# How might a nanobody hold the cysteine protease Prp?

What is the target, and where does the design start? The target is the ribosomal processing cysteine protease Prp from Oscillospiraceae, and the binder is a nanobody. Every structure here is a computed model, and each reported effect on binding comes from a calculated interface score, not an experiment. Residues are numbered sequentially along each chain.

Target sequence: MIQCRFLVDSENACCVGIEFSGHAGGEKGTDIVCAAVSSAVYLTANAVTDVLFVKADITAEDGYLRLQIPVADEPKCRPFFRALEVHIQNLREEYPKSINMSNKEV

Starting nanobody: EVQLVESGGGLVQTGDSLRLSCAASGSTSGLFVMAWFRQAPGKQRELVARVFLNGDKKYADFAKVRFTISRDTAKQTVYLQMSSLRPEDTAVYYCAVLEFTTQYWGQGTQVTVSS

The predicted pose of the binder on its target:
């Protein structure tokens, strides 16, 4: 099960990051779902850091990525986080047993 | 798309109580956080209180004693019980909710506390 978490700043109730973890499960062909989610997550991270030049806190390991932005930068990152949400939601509709979406307070 | 309908505002006297309601519709998931903000004339919008899906609550310092936030998850509705109202509580009160990356805002309801 791939876990896609949108990080929430409790003071402002807004999305200040993303966290991707896990694997698509044990079935053959689920690696393509993991690759699709991972590619979208890295696109979003690169947009935040290399297009918007936001100084984000990033942790990346095999099968894991976490990105958190300063709350002041949320307005300019919001379109990219929203685009990721829409994309992952569409993938989840096709692969509902492989992808979970949720929020996590930070 | 989430839509919010606020109610319960009005004109009251110092010391009165008032209960605000906000009903959400159109959510494709459980709303992770539901909140009340307020904006007085000439001031920035400020958090009053928020409640998470798991029931955890947080209040601004000015609200800790006099206000109570609650939610009904089945109805997707958040409430703000305000007591011992003061003229400085006069503001437009906004309901806000978060679904994944997007905040949704209500139109606001006016609360006016006369001395």
């Amino acid at each position: 099960m791939i876990q896609c978490r949108f990080l929430v700043d409790s003071e402002n109730a807004c999305c200040v990051g993303i966290e991707f973890s896990g694997h698509a499960g044990g079935e053959k062909g689920t690696d393509i779902v993991c690759a699709a989610v991972s590619s979208a997550v890295y696109l979003t991270a690169n947009a935040v850091t290399d297009v918007l030049f936001v100084k984000a806190d990033i942790t990346a390991e095999d099968g894991y990525l976490r990105l958190q932005i300063p709350v002041a930068d949320e307005p300019k990152c919001r379109p990219f986080f929203r685009a990721l949400e829409v994309h992952i939601q569409n993938l989840r509709e096709e692969y509902p047993k492989s992808i979970n979406m949720s929020n996590k307070e930070v | 798309e989430v839509q919010l309908v606020e109610s319960g505002g009005g004109l009251v006297q110092t010391g009165d109580s008032l209960r605000l309601s906000c009903a959400a519709s159109g959510s494709t998931s459980g709303l992770f956080v539901m909140a009340w903000f307020r904006q007085a004339p000439g001031k920035q919008r400020e958090l009053v209180a928020r409640v998470f899906l798991n029931g955890d609550k947080k209040y601004a310092d000015f609200a800790k004693v006099r206000f109570t936030i609650s939610r009904d998850t089945a109805k997707q509705t958040v409430y703000l019980q305000m007591s011992s109202l003061r003229p400085e509580d006069t503001a437009v009160y906004y309901c806000a909710v978060l679904e994944f990356t997007t905040q949704y805002w209500g139109q606001g309801t006016q609360v006016t506390v006369s001395s």

How does the starting design sit? In the model, CDR3 does most of the work. Leu98 packs on the target's Val8, Ala13 and Cys14. Phe100 packs on Phe6, Glu85, Met101 and Ser102, and its backbone hydrogen-bonds to Asn103. Thr101 packs on Phe6, Cys15 and Phe81 and hydrogen-bonds to Glu85, while Gln103 reaches Asn12, Ala13 and Cys14. CDR1 adds Phe32 against Asn103. CDR2 brings Arg50 and Lys58, which form salt bridges with Glu105 and Glu11, and Phe52, which packs on Glu105. This design is the first reference.

## p.Phe32Leu + p.Leu98Asn

Would the p.Phe32Leu + p.Leu98Asn variant bind the target better or worse than the reference?

Much worse than the reference, by prediction. Phe32 in CDR1 rests on the target's Asn103, and Leu98 in CDR3 covers Val8, Ala13 and Cys14. With both mutations the model cannot settle on a reliable pose, so the new contacts are unknown. Polar asparagine is probably a poor match for the mostly nonpolar patch under position 98. The reference stays.

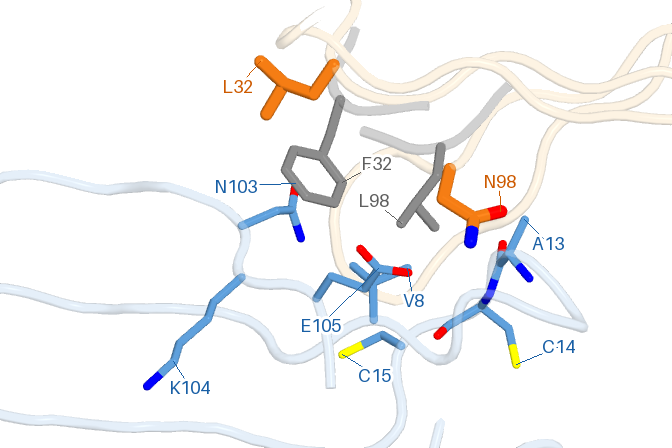
p.Phe32Leu + p.Leu98Asn laid onto the earlier pose, near the target's Val8, Ala13, Cys14, Asn103 and Glu105; old side chains are gray, new ones orange and target residues blue. Here and below, any dashes link polar atoms that lie close in one sampled model; the text goes by what most predictions agree on, which may be fewer bonds.

## p.Leu98Ser + p.Thr101Lys

Does p.Leu98Ser + p.Thr101Lys undermine what the reference already does well against the target?

Yes, severely, according to the model. Leu98 loses its nonpolar side chain, and Thr101, which sits among the target's Phe6, Cys15 and Phe81 and bonds to Glu85, becomes a long, charged lysine. No trustworthy placement emerges. A likely reason is that a positive charge is costly beside those nonpolar residues, even with Glu85 nearby. The reference is unchanged.

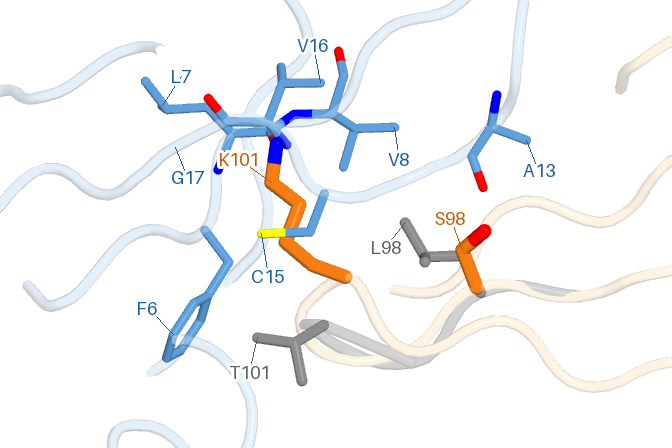
p.Leu98Ser + p.Thr101Lys laid onto the earlier pose, near the target's Phe6, Val8, Ala13 and Cys15.

## p.Thr101Ile + p.Thr102Ala

Is p.Thr101Ile + p.Thr102Ala expected to be affinity-enhancing or affinity-reducing?

Expected to be strongly reducing. Both positions are in CDR3: Thr101 is buried against Phe6, Cys15 and Phe81, while Thr102 only grazes the target's Arg82 and Glu85. The variant's pose is too uncertain to read. Isoleucine suits nonpolar neighbors, but its extra bulk may crowd the site. The reference remains as it was.

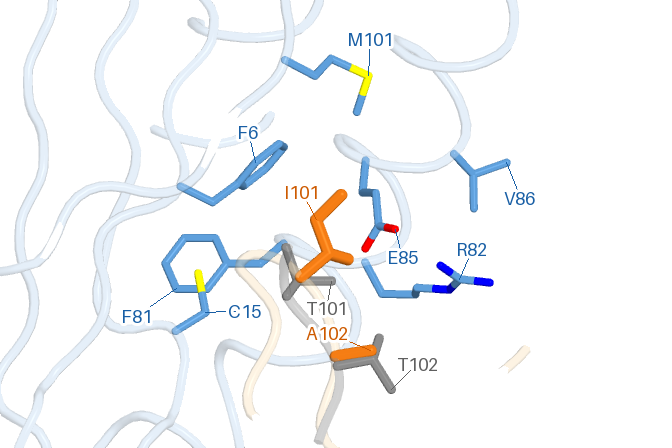
p.Thr101Ile + p.Thr102Ala laid onto the earlier pose, near the target's Phe6, Cys15, Phe81, Arg82 and Glu85.

## p.Phe32Ile + p.Arg50Lys

What's the binding outcome of p.Phe32Ile + p.Arg50Lys?

A large predicted reduction. Phe32 packs on the target's Asn103, while Arg50 in CDR2 packs on Ser10 and pairs with Glu105. The model finds no dependable arrangement for the variant. Lysine keeps the positive charge at position 50, so losing the aromatic ring at position 32 may matter more, though the pair cannot be separated. The reference holds.

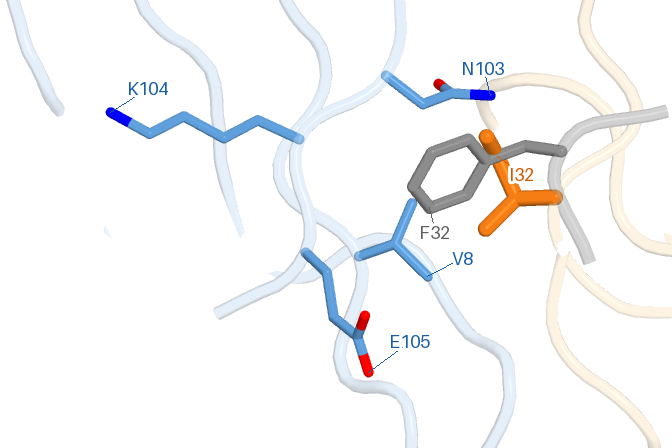
p.Phe32Ile near the target's Val8, Asn103, Lys104 and Glu105.

## p.Leu98Phe + p.Thr102Ile

Would the p.Leu98Phe + p.Thr102Ile variant bind the target better or worse than the reference?

Far worse, the prediction says. Leu98 already fills the patch of Val8, Ala13 and Cys14, and phenylalanine is larger. Thr102 lightly touches the target's Arg82 and Glu85. Again the pose is unreliable. Isoleucine probably gives position 102 a greasy side chain where the charged neighbors favor a polar one. The reference does not change.

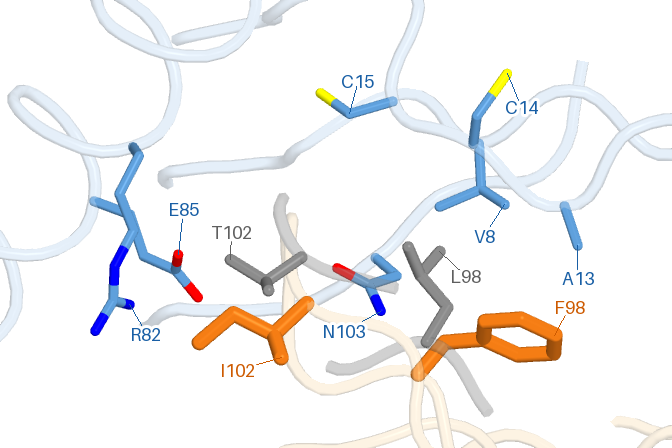
p.Leu98Phe + p.Thr102Ile near the target's Val8, Ala13, Cys14, Arg82 and Glu85.

## p.Thr101Ala + p.Thr102Ser

Does p.Thr101Ala + p.Thr102Ser undermine what the reference already does well against the target?

No, it is predicted to build on it, with a plain gain. Ala101 still packs on the target's Phe6, Cys15 and Phe81, adds Arg82, and keeps its backbone hydrogen bond to Glu85. It gives up the threonine side chain's bond to Glu85, but Ser102 now bonds to that residue through both backbone and side chain. Gln103 loses its packing on Cys14. The new polar contacts at position 102 probably help, though the mutations were not tested apart. Both carry forward in the new reference.

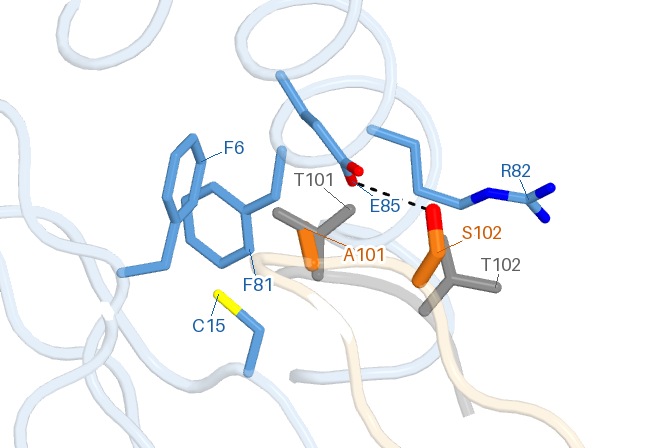
p.Thr101Ala + p.Thr102Ser near the target's Phe6, Cys15, Phe81, Arg82 and Glu85.

## p.Arg50Lys + p.Phe52Glu

Is p.Arg50Lys + p.Phe52Glu expected to be affinity-enhancing or affinity-reducing?

Expected to be reducing, by a plain margin. Lys50 keeps the salt bridge with the target's Glu105 and touches Ser10, with a hydrogen bond as well. Phe52, however, packed on Glu105, and its replacement puts a second negative charge beside it. That repulsion is the likelier cause. The reference stays in place.

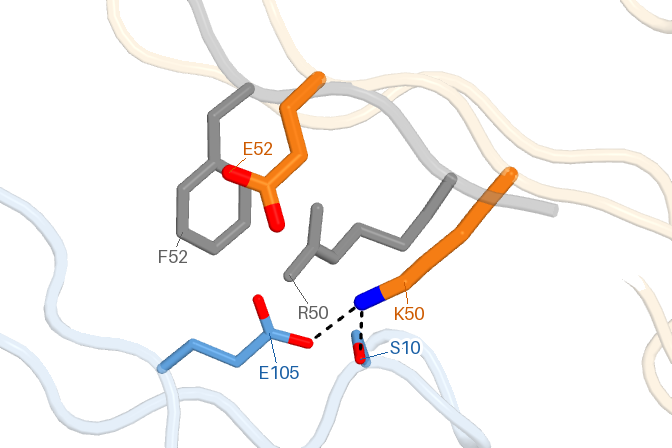
p.Arg50Lys + p.Phe52Glu near the target's Ser10 and Glu105.

## p.Glu99Phe + p.Phe100Val

What's the binding outcome of p.Glu99Phe + p.Phe100Val?

A large reduction, as modelled. Glu99 in CDR3 makes only slight contact with the target's Glu85 and Asn103. Phe100 is far busier, covering Phe6, Glu85, Met101 and Ser102. The variant has no believable pose. Valine is smaller and lacks a ring, so it probably covers this site poorly. The reference is kept.

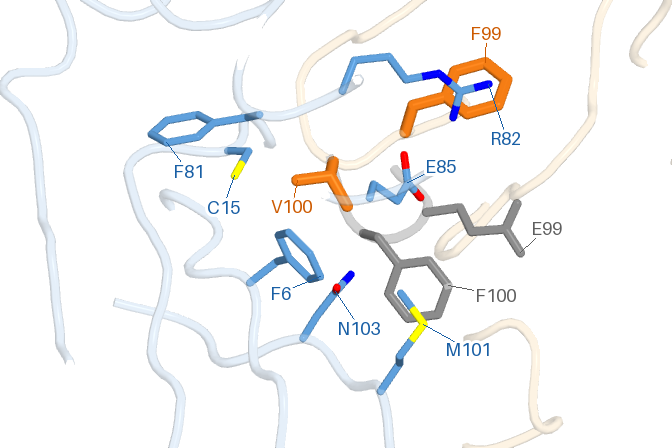
p.Glu99Phe + p.Phe100Val near the target's Phe6, Glu85, Met101 and Asn103.

## p.Glu99Met + p.Ser102Lys

Would the p.Glu99Met + p.Ser102Lys variant bind the target better or worse than the reference?

Much worse, according to the prediction. Glu99 contributes little contact, but Ser102 hydrogen-bonds to the target's Glu85 through its backbone and side chain. The model gives no pose worth interpreting. Lysine could in principle attract Glu85, yet it lacks serine's compact hydroxyl, which may be what the site favors. The reference is not replaced.

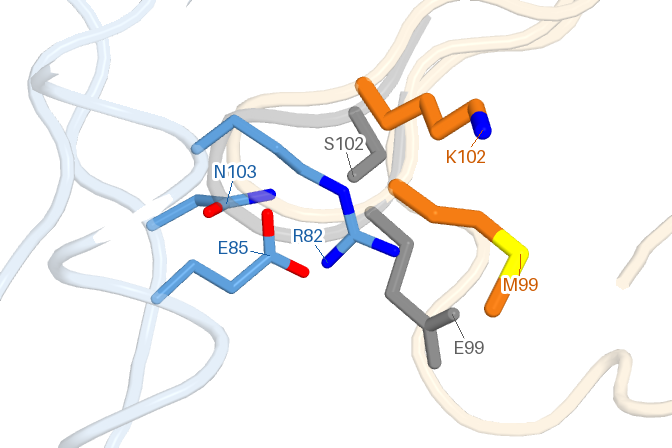
p.Glu99Met + p.Ser102Lys near the target's Arg82, Glu85 and Asn103.

## p.Phe100Ile + p.Ala101Lys

Does p.Phe100Ile + p.Ala101Lys undermine what the reference already does well against the target?

Yes, heavily, in the model's view. Phe100 and Ala101 together cover the target's Phe6, Cys15, Phe81 and Met101, and the variant cannot be placed with confidence. Isoleucine removes a ring, and lysine brings charge into a tight, largely nonpolar site; the latter is a plausible problem, but the trial does not isolate it. The reference is retained.

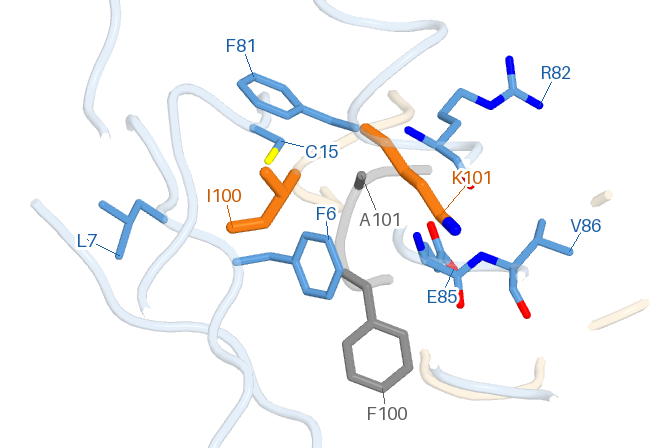
p.Phe100Ile + p.Ala101Lys laid onto the earlier pose, near the target's Phe6, Cys15, Phe81, Arg82 and Glu85.

## p.Glu99Leu + p.Ala101Ser

Is p.Glu99Leu + p.Ala101Ser expected to be affinity-enhancing or affinity-reducing?

Expected to be reducing, plainly but not drastically. Leu99 still only brushes the target's Glu85 and Asn103. Ser101 keeps its packing on Phe6, Cys15 and Phe81, and its side chain gains hydrogen bonds to Glu85 and the backbone of Phe81. Meanwhile, Ser102 loses its backbone bond to Glu85. These contacts do not clearly explain the decline: more hydrogen bonds need not mean a better interface. The reference survives.

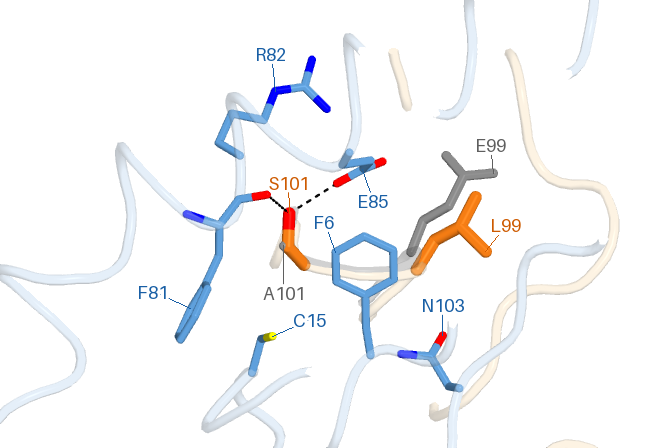
p.Glu99Leu + p.Ala101Ser near the target's Phe6, Cys15, Phe81, Glu85 and Asn103.

## p.Leu98Val + p.Phe100Tyr

What's the binding outcome of p.Leu98Val + p.Phe100Tyr?

A large predicted improvement. Val98 stays nonpolar and still packs on the target's Val8, exchanging Cys14 for Ala13. Tyr100 keeps every listed contact of Phe100, including the backbone bond to Asn103. Elsewhere, Phe32 gains packing on Glu105, Arg50 a hydrogen bond to Ser10, and Phe52 packing on Ser10. Tyrosine's ring plus a polar hydroxyl may suit this mixed surface, but the credit is shared. Both mutations enter the new reference.

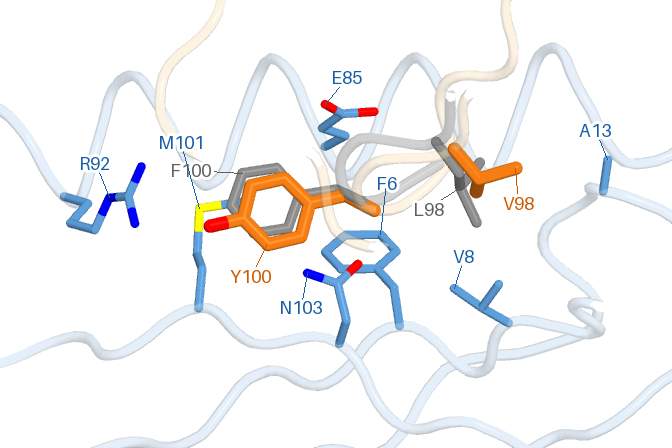
p.Leu98Val + p.Phe100Tyr near the target's Phe6, Val8, Ala13, Glu85, Met101 and Asn103.

## p.Phe52Arg + p.Ala101Leu

Would the p.Phe52Arg + p.Ala101Leu variant bind the target better or worse than the reference?

Far worse than the reference, as predicted. Phe52 packs on the target's Ser10 and Glu105, where arginine's charge might seem welcome. Ala101 sits against Phe6, Cys15 and Phe81. No secure pose results. Leucine matches those neighbors in polarity, so its added size is the likelier difficulty there. The reference stands.

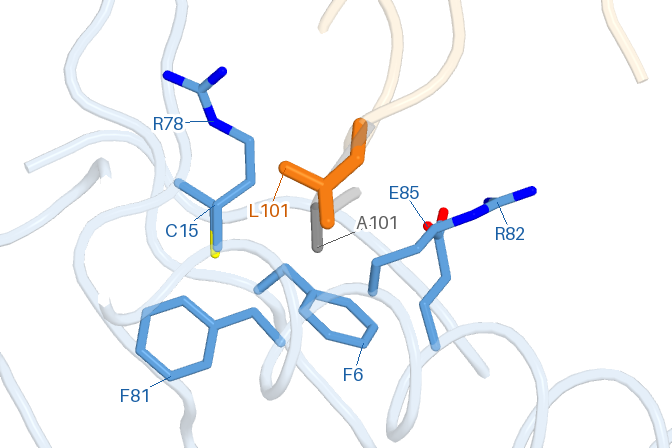
p.Ala101Leu near the target's Phe6, Cys15, Phe81, Arg82 and Glu85.

## p.Val33Met + p.Ala101Glu

Does p.Val33Met + p.Ala101Glu undermine what the reference already does well against the target?

Yes, it is predicted to, by a plain margin. In CDR1, Val33 merely grazes Val8 and Ser10, whereas Met33 packs on the target's Ser10 and Ala13. Glu101 touches more residues than alanine did but lies close to Glu74 and Glu85, whose matching negative charges probably repel it. The contacts that Phe32, Arg50 and Phe52 gained in the reference also disappear. The reference carries on unchanged.

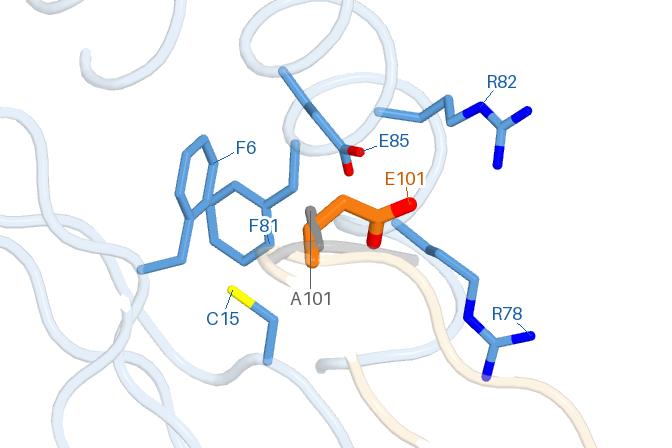
p.Ala101Glu near the target's Phe6, Cys15, Phe81, Arg82 and Glu85.

## p.Phe52Trp + p.Tyr100Gln

Is p.Phe52Trp + p.Tyr100Gln expected to be affinity-enhancing or affinity-reducing?

Expected to be strongly reducing. Phe52 touches the target's Ser10 and Glu105, and Tyr100 spans Phe6, Glu85, Met101 and Ser102. The variant's pose cannot be trusted. Glutamine is polar but has no ring, which probably leaves Phe6 and Met101 poorly covered. The reference remains.

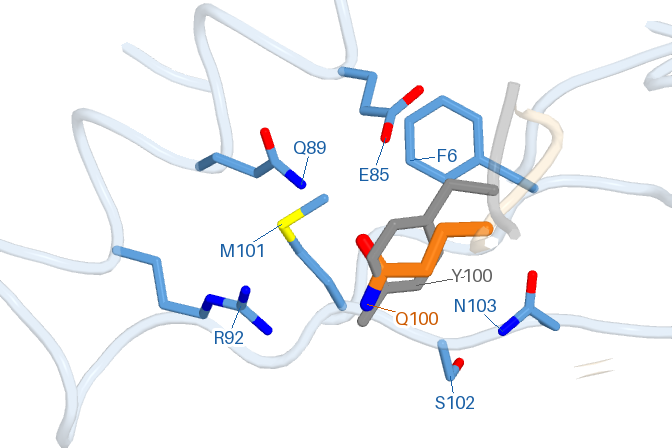
p.Tyr100Gln laid onto the earlier pose, near the target's Phe6, Glu85, Arg92, Met101 and Asn103.

## p.Val33Leu + p.Phe52Leu

What's the binding outcome of p.Val33Leu + p.Phe52Leu?

An improvement, plain in size, by prediction. Leu33 now packs on the target's Ser10, which Val33 only grazed. Leu52 does less than Phe52, just touching Glu105. Lys58 switches its salt bridge from Glu105 to Glu11, and Arg50 loses its hydrogen bond to Ser10. Leucine's larger nonpolar side chain may help at position 33, but the mixed contacts do not settle the matter. Both mutations are carried into the reference.

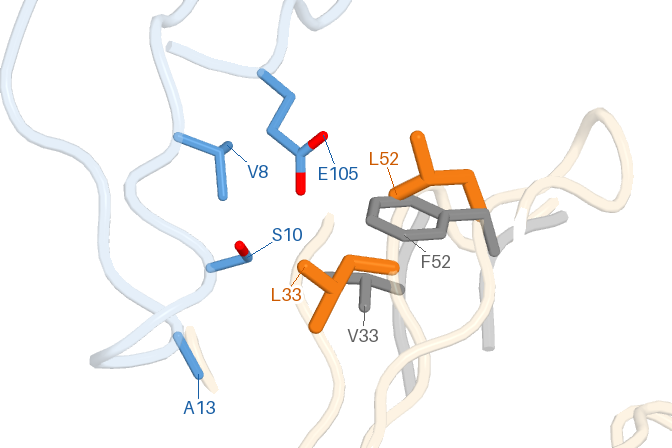
p.Val33Leu + p.Phe52Leu near the target's Val8, Ser10, Ala13 and Glu105.

## Which design is best overall?

It is this last variant, predicted to be far better than the starting design. It carries p.Val33Leu + p.Phe52Leu + p.Leu98Val + p.Phe100Tyr + p.Thr101Ala + p.Thr102Ser.

Final nanobody: EVQLVESGGGLVQTGDSLRLSCAASGSTSGLFLMAWFRQAPGKQRELVARVLLNGDKKYADFAKVRFTISRDTAKQTVYLQMSSLRPEDTAVYYCAVVEYASQYWGQGTQVTVSS

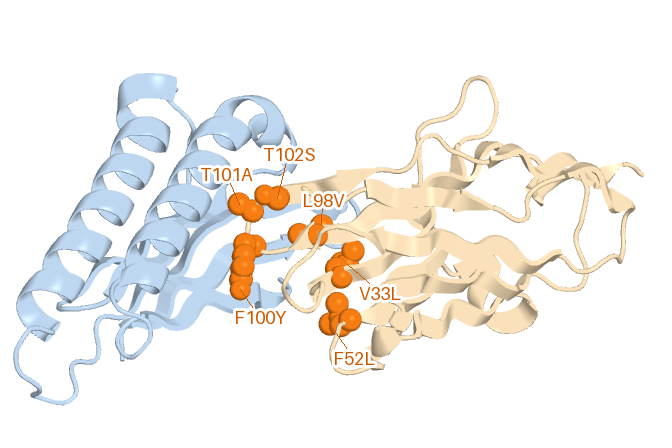
The whole final complex, with the target pale blue, the binder pale orange and the side chains that differ from the start shown as orange spheres.

## What does this target want from a binder?

The predictions favor a CDR3 whose neighboring positions play different roles. Position 98 calls for a modest nonpolar side chain against the target's Val8 and Ala13: valine is in the best design, while variants with asparagine, serine or phenylalanine fare badly. Position 100 favors an aromatic ring over Phe6 and Met101, with tyrosine in the best design; valine, isoleucine and glutamine all appear in losing pairs.

Position 101 favors alanine beside Phe6, Cys15 and Phe81. Larger or charged replacements are best avoided, and serine does not help despite its extra hydrogen bonds. Position 102 favors serine, which bonds to Glu85 and, in the final model, Arg82.

Around this core, the models keep Phe32 near Asn103 and Glu105, and positive charges at Arg50 and Lys58 facing Glu105 and Glu11. Leucine is favored at positions 33 and 52, though only as a pair, and a negative charge at 52 looks unwise beside Glu105. No replacement tried for Glu99 comes with a gain. Since every trial changes two residues, these remain predicted preferences, not proven rules for single positions.